User: My target is an N-acetyltransferase from Bacteroides: MILPFDFQMDKYGVHVRLVKESDAQFIVSLRTNPQLNKYIHFTSDDVIAQVNWIKSYKEREKKGIEYYFVYSFRGVDYGVSRLYNITEKDFTSGSWVFLPTSPVGLSVLSSIIVKEIAYDILGLESDYADIRKNNKSVIKFNMSFQPEIIKEDEENIYLRFDKTLFNNNKMRHVEVCTNLLGVEYNK

The starting minibinder is: MSPWQRWLRRVVEILLRRGEARGMTPDEVLMRFIVLVIDRGESDDDDDEFAEEFDAEVDEAERQ

This is the structural model for those sequences.
Amino acid sequence: MILPFDFQMDKYGVHVRLVKESDAQFIVSLRTNPQLNKYIHFTSDDVIAQVNWIKSYKEREKKGIEYYFVYSFRGVDYGVSRLYNITEKDFTSGSWVFLPTSPVGLSVLSSIIVKEIAYDILGLESDYADIRKNNKSVIKFNMSFQPEIIKEDEENIYLRFDKTLFNNNKMRHVEVCTNLLGVEYNK
Amino acid sequence: MSPWQRWLRRVVEILLRRGEARGMTPDEVLMRFIVLVIDRGESDDDDDEFAEEFDAEVDEAERQ
Repeated sequence: MILPFDFQMDKYGVHVRLVKESDAQFIVSLRTNPQLNKYIHFTSDDVIAQVNWIKSYKEREKKGIEYYFVYSFRGVDYGVSRLYNITEKDFTSGSWVFLPTSPVGLSVLSSIIVKEIAYDILGLESDYADIRKNNKSVIKFNMSFQPEIIKEDEENIYLRFDKTLFNNNKMRHVEVCTNLLGVEYNK
Repeated sequence: MSPWQRWLRRVVEILLRRGEARGMTPDEVLMRFIVLVIDRGESDDDDDEFAEEFDAEVDEAERQ
């Protein structure tokens, strides 16, 4: 299944839409440290390069092999994430970055939403992730979904999640994040 | 707002300050907090007890 070019949705008080070319400056700002921005100017070349990357990405979006999302809360854009390595049944989520001004809980909740899009809308079945071993918080968080450990090497741990385990384990994550954001939702 | 909801918000605020002192991002703190809440079940623990358990979990992970 392929998302329409104008796909958008609301869930848990979060608005999700596909990246468009006009998001280039926002995405460049996410890639850089906000404190350094007052000493370093973005150039038109940085934004132009991002626009060109988005144009290339839109061809992959049309093929249904990659999706790049913007997450908004109460009318403000805060972050992005991407679904990629999409096959008939598999995906990976990544490129997950949020403004430091994001309300607490929004980025974690958005990481849940992107997997719900993959499982429930795209009909995919397995999430594959590779995580740096020294990223202990992300490892512990991902292990709370009870994934299969596929392998380890010196630098990384490789995990596989399925839809059933994700759905069985996600509710406490959603409950904590929505409480912190001050959002009520129908269960 | 329920007592549990007030507890969550209050404890997260404490942990964000403690995590900042350790060089943890707010997302890292929240991810560890959620795991700890899941592992303990539904608890009305005193804020200081929960914060001490959080610190112990972070210290244990750093020992490898």

Where does it sit?

Advisor: Its three helices meet a mostly helical site around the target's Val108, Lys136 to Phe141, and Arg172 to Leu180. Below, residues numbered up to 64 are the binder's, and higher numbers are the target's. All structures and binding effects are computed, not measured, and may be mistaken.

User: Does glutamate in place of Ile38 leave binding unchanged?

Advisor: Yes, predicted binding is about the same. Glutamate still touches Arg172 but loses His173, and Glu42 loses its salt bridge to Arg172. The starting design remains the parent, the best so far, on which replacements are made.

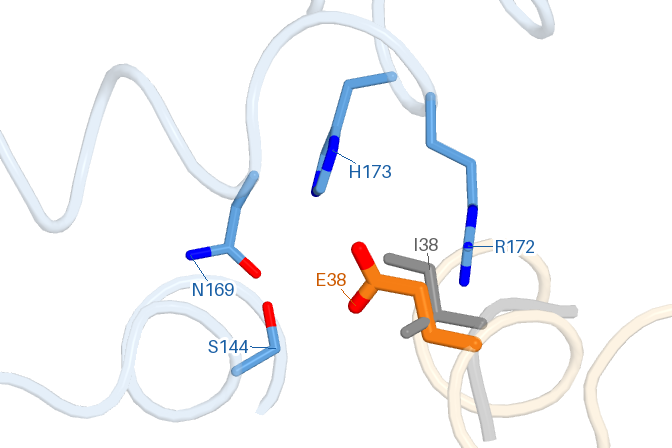
Glutamate (orange) in place of Ile38 (gray), with target residues including Arg172 and His173 in blue. Only one of the repeated predictions is pictured each time, with dashes for its possible hydrogen bonds; the discussion ignores those that don't recur across predictions.

User: Is threonine in place of Asp27, with glutamate in place of Arg32, an improvement or a regression?

Advisor: A predicted regression. Threonine keeps the hydrogen bond to Ser107, while position 32 loses Lys136 and its hydrogen bond to Ser137. Either replacement could be responsible.

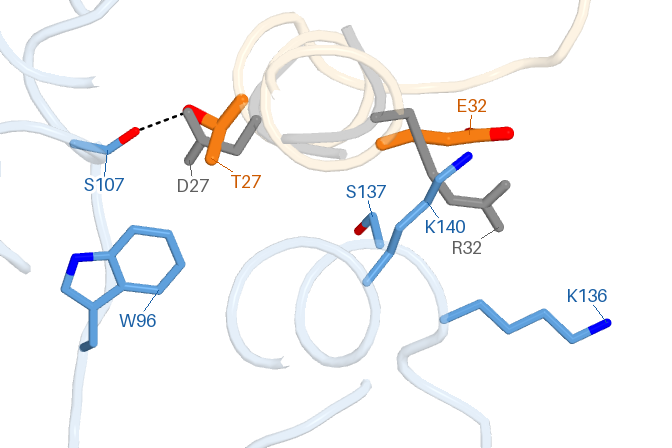
Threonine at 27 and glutamate at 32, with Ser107, Lys136 and Ser137.

User: Is the design with methionine in place of Arg9 and isoleucine in place of Val35 worse than the parent?

Advisor: No, they are predicted to be comparable. Methionine gives up a hydrogen bond to Asn179's backbone, while isoleucine adds contact with Phe141, possibly compensating.

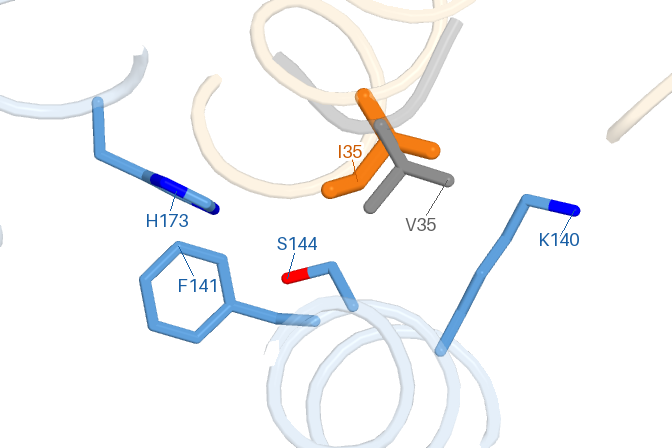
Isoleucine at 35, with Lys140 and Phe141.

User: Would aspartate in place of Ala61 and glutamine in place of Glu62 gain or lose affinity?

Advisor: They are expected to gain, and this design becomes the parent. Position 61 trades a backbone hydrogen bond to Lys136 for packing against it, while 62 has no lasting contact either way. An acid may suit this lysine-bearing patch, though the replacements are not tested separately.

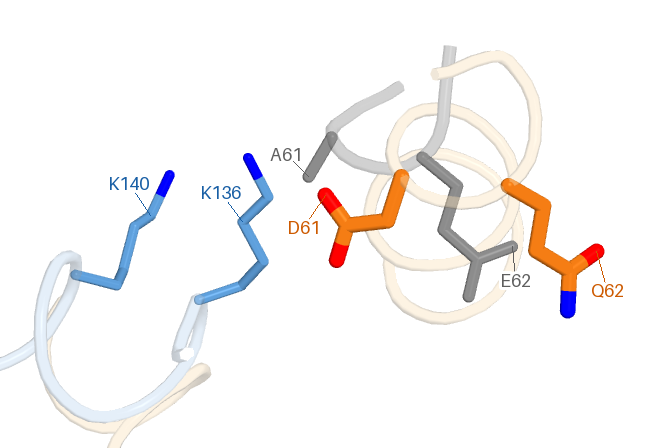
Aspartate at 61 and glutamine at 62, with Lys136 and Lys140.

User: Which way do aspartate in place of Glu57 and histidine in place of Asp61 push binding?

Advisor: Predicted binding stays put. The shorter acid keeps the salt bridge to Lys140, and histidine still rests against Lys136, so a negative charge at 61 seems optional.

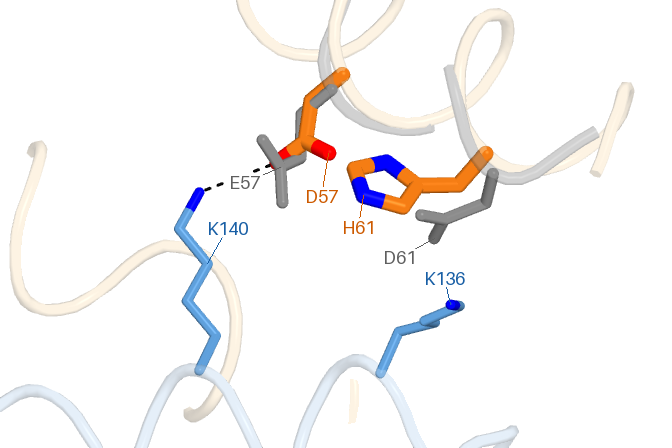
Aspartate at 57 and histidine at 61, with Lys136 and Lys140.

User: My colleague thinks glutamine in place of Leu8 weakens binding. Is that true?

Advisor: No, modelled binding strengthens, and the replacement is kept. Leucine lies against Val176, Asn179 and Leu180, whereas glutamine hydrogen-bonds to Asn179. Pairing two amides may serve better here than hydrophobic contact.

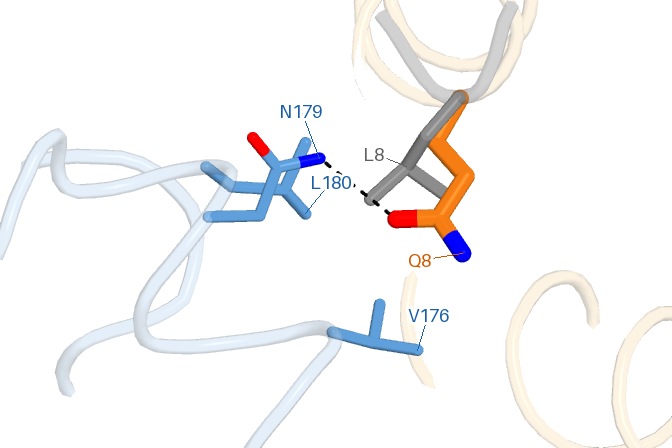
Glutamine at 8, with Val176, Asn179 and Leu180.

User: Do glutamine in place of Glu28 and lysine in place of Arg32 leave binding unchanged?

Advisor: Yes, roughly, in the prediction. Both positions lose hydrogen bonds to Ser137, while Glu57 gains a salt bridge to Lys140. Those bonds appear dispensable or replaceable.

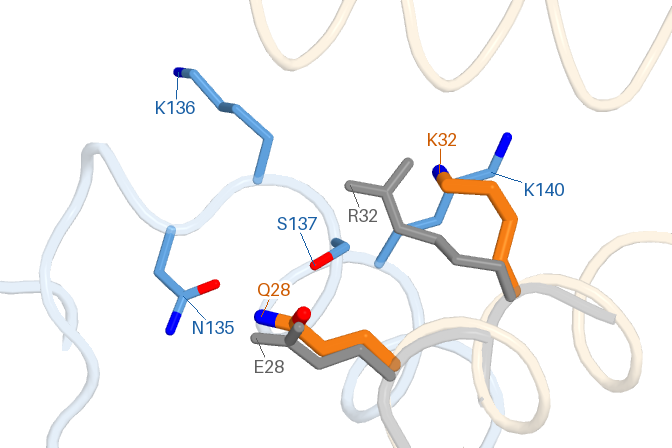
Glutamine at 28 and lysine at 32, with Ser137 and Lys140.

User: Is tryptophan in place of Leu30 an improvement or a regression?

Advisor: A large predicted regression. Leucine touches Gly105 and Val108; tryptophan reaches Val104, Val108, Val176, Cys177 and Leu180. Despite the wider contact, its ring may be too bulky to let the helix settle.

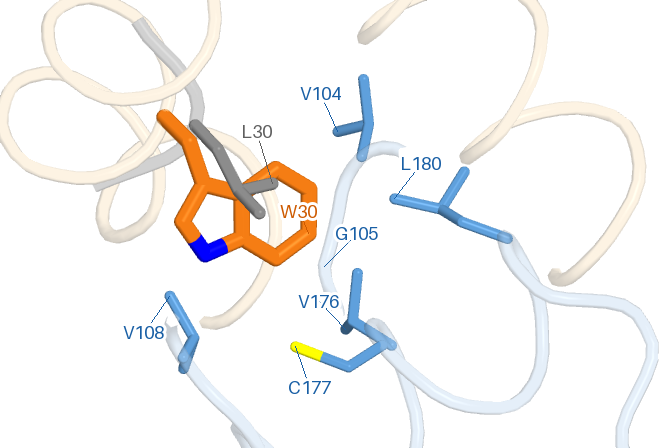
Tryptophan at 30, with Val108, Cys177 and Leu180.

User: Is the design with arginine in place of Gln8 worse than the parent?

Advisor: Yes, computed binding is worse. Arginine leans on Val176 instead of bonding to Asn179, and Gln5 and Arg9 also lose hydrogen bonds there, suggesting that glutamine supports a polar network.

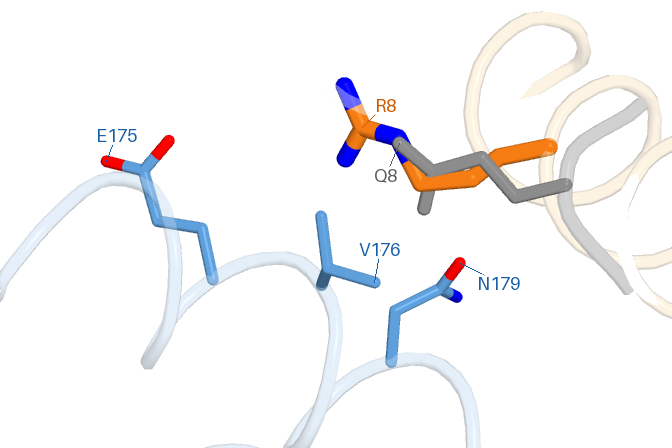
Arginine at 8, with Val176 and Asn179.

User: Is leucine in place of Met24 likely to gain or lose affinity?

Advisor: A gain is predicted, so leucine joins the parent. This loop position goes from grazing Ser137 to having no persistent contact, which leaves the gain unexplained.

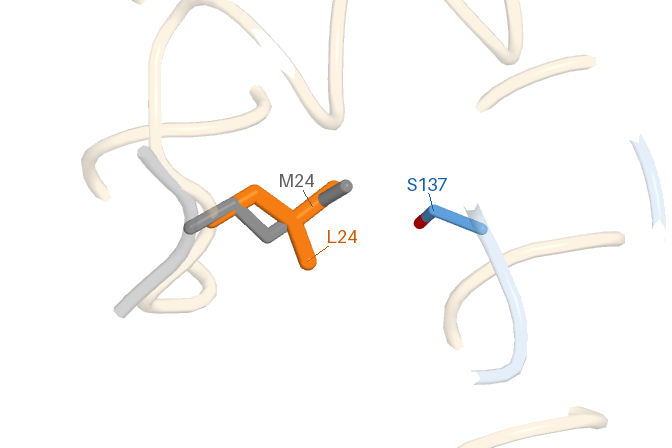
Leucine at 24, with Ser137.

User: In which direction do leucine in place of Arg9 and tryptophan in place of Glu28 push binding?

Advisor: Downward, by prediction. Leucine exchanges hydrogen bonds to Asn179 for contact with Leu180, while tryptophan stays against Ser137. The lost bonds may matter, but an earlier parent tolerates methionine at 9, and tryptophan could contribute.

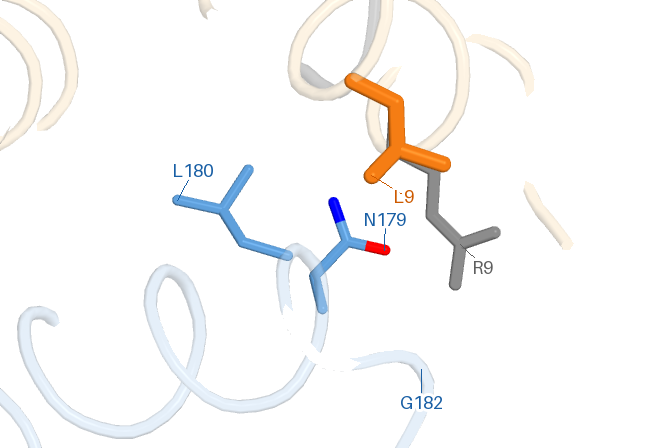
Leucine at 9, with Asn179 and Leu180.

User: My colleague expects poorer binding with glutamate in place of Val12. Do you agree?

Advisor: Yes, predicted binding is far poorer. Valine sits against Leu180, whereas with glutamate the binder cannot be placed reliably. Burying a charge against a hydrophobic surface is probably costly.

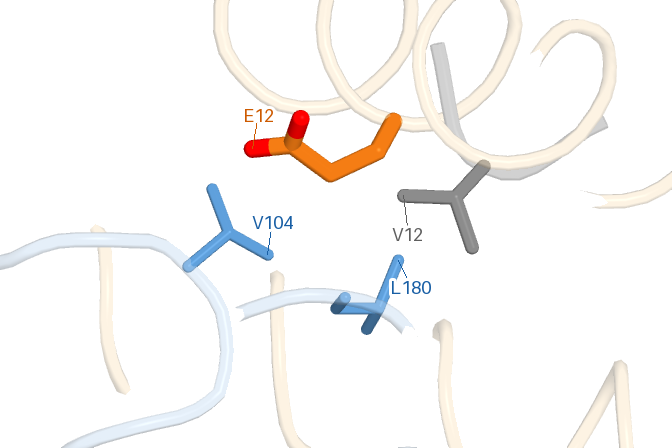
Glutamate at 12, with Val104 and Leu180.

User: Do lysine in place of Glu28 and leucine in place of Ile38 leave binding unchanged?

Advisor: Yes, it is expected to hold. Position 28 still touches Ser137 despite the reversed charge, and leucine keeps Arg172 while losing His173.

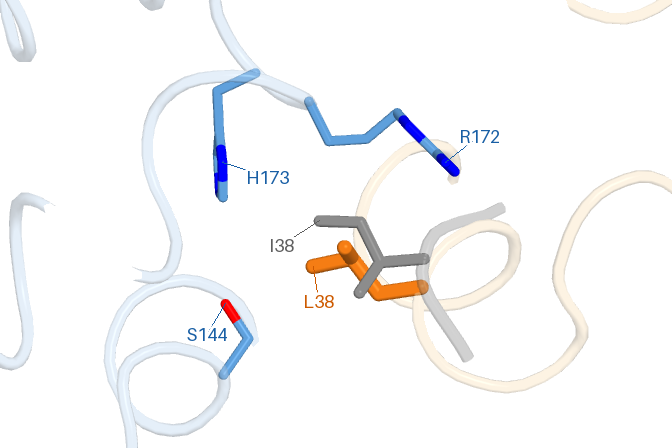
Leucine at 38, with Arg172 and His173.

User: Is tyrosine in place of Gln8, with leucine in place of Met31, an improvement or a regression?

Advisor: A large computed regression. Tyrosine covers Val176, Asn179 and Leu180 but loses the Asn179 hydrogen bond. Leucine keeps Val138 and Phe141, adding Trp96 and Ser137. A disrupted polar network would fit the arginine result at 8, although leucine may share the blame.

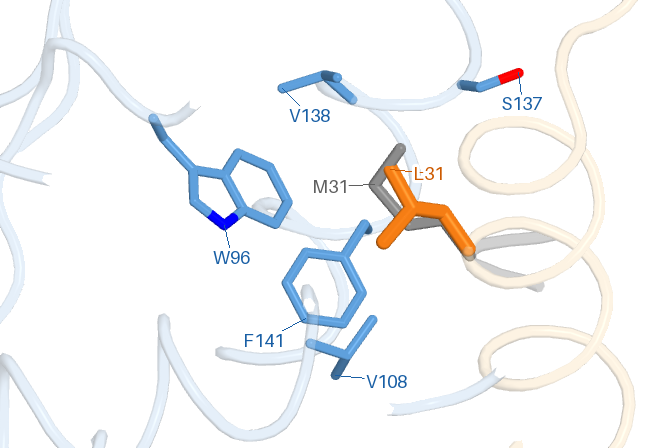
Leucine at 31, with Trp96, Val138 and Phe141.

User: Is the design with phenylalanine in place of Val12 worse than the parent?

Advisor: No, their modelled binding is comparable. The ring keeps Leu180 and adds Val104, so this position seems to tolerate hydrophobic bulk without benefiting. Valine stays.

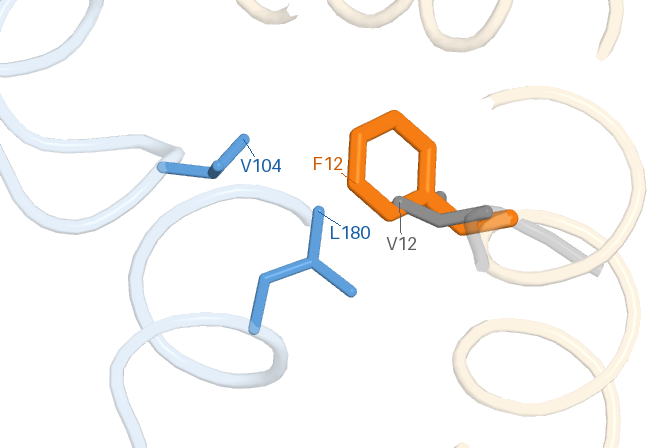
Phenylalanine at 12, with Val104 and Leu180.

User: Would leucine in place of Glu28 and tryptophan in place of Arg32 gain or lose affinity?

Advisor: They are expected to lose affinity. Leucine only brushes Ser137, tryptophan lacks arginine's hydrogen bond to it, and Asp61 loses its salt bridge to Lys140. Two hydrophobic side chains together may suit this polar patch poorly.

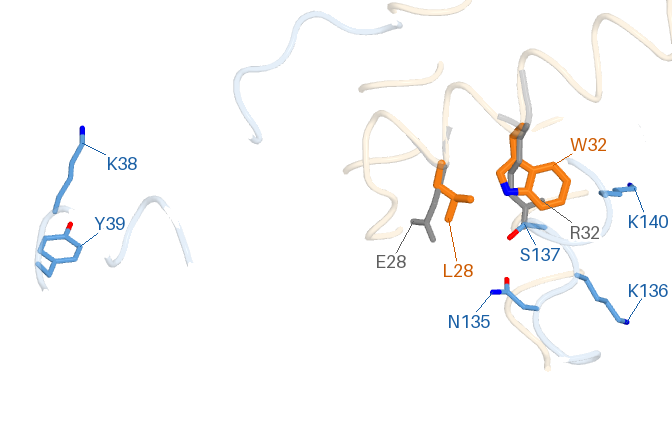
Leucine at 28 and tryptophan at 32, with Ser137 and Lys140.

User: Which way do valine in place of Leu30 and methionine in place of Ile38 push binding?

Advisor: Upward in the prediction, and both are kept. Valine releases Gly105 but retains Val108 and Leu180. The longer, flexible methionine keeps Arg172 and His173 and reaches Ser144. Either could improve the fit.

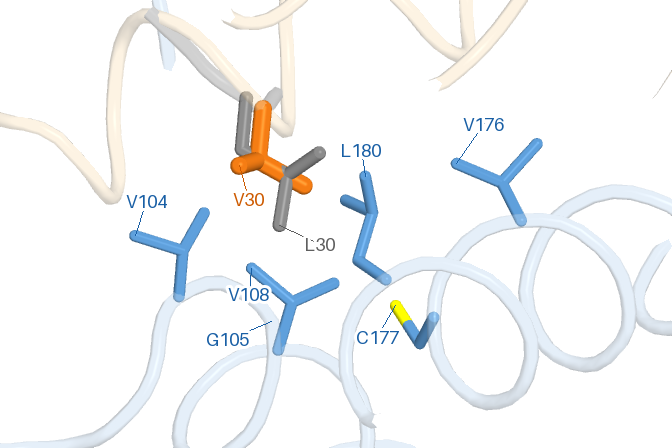
Valine at 30, with Val108 and Leu180.

User: My colleague suspects that tyrosine in place of Ile34, with valine in place of Glu42, weakens binding. Does it?

Advisor: Yes, weaker binding is predicted. Tyrosine keeps His173 and Val176 and hydrogen-bonds to Arg172, while valine removes a negative charge near Glu175. However, Val37 and Met38 lose Arg172, so the ring may be displacing its neighbours; valine's own effect is unresolved.

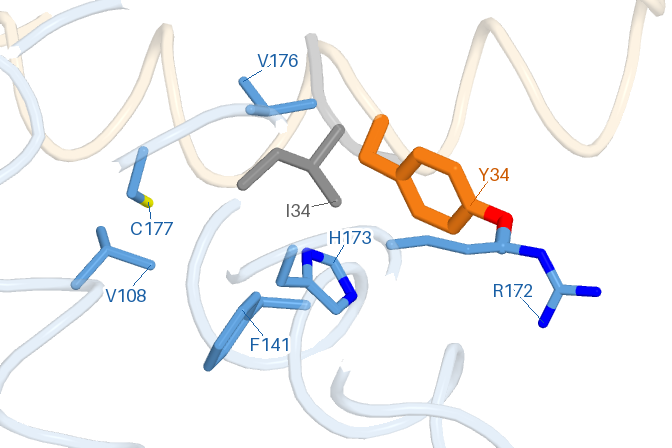
Tyrosine at 34, with Arg172, His173 and Val176.

User: Which design comes out best overall?

Advisor: The one carrying Gln8, Leu24, Val30, Met38, Asp61 and Gln62, predicted to bind far better than the start: MSPWQRWQRRVVEILLRRGEARGLTPDEVVMRFIVLVMDRGESDDDDDEFAEEFDAEVDEDQRQ

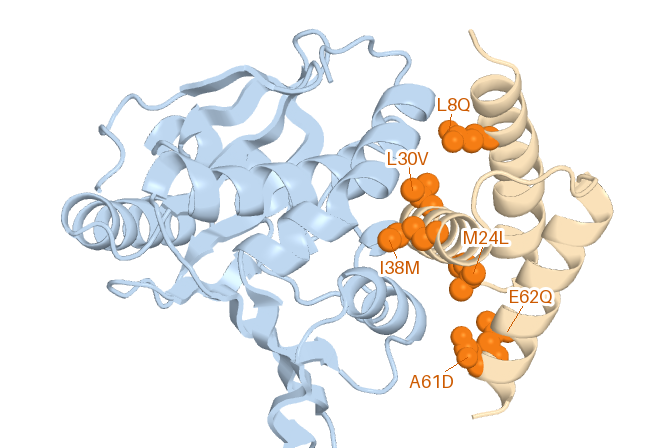
The final complex, with the target pale blue, the binder pale orange and changed side chains as orange spheres.

User: What does this target want from a binder?

Advisor: The predictions favor a hydrophobic centre of moderately sized side chains: Val12 and Val30 against Leu180, Met31 against Val138 and Phe141, and Ile34 and Met38 around His173. At the edges they favor polar partners, most clearly Gln8 bonding to Asn179 alongside Gln5 and Arg9. Arg32 meets Ser137 and Asp61 meets Lys136 and Lys140, though lysine at 32 and histidine at 61 are tolerated.

They disfavor glutamate at 12, tryptophan at 30 and arginine at 8. Paired replacements also cast doubt on aromatic rings at 8, 28, 32 and 34, and on an acid at 32. Touching more of the target does not by itself improve predicted binding.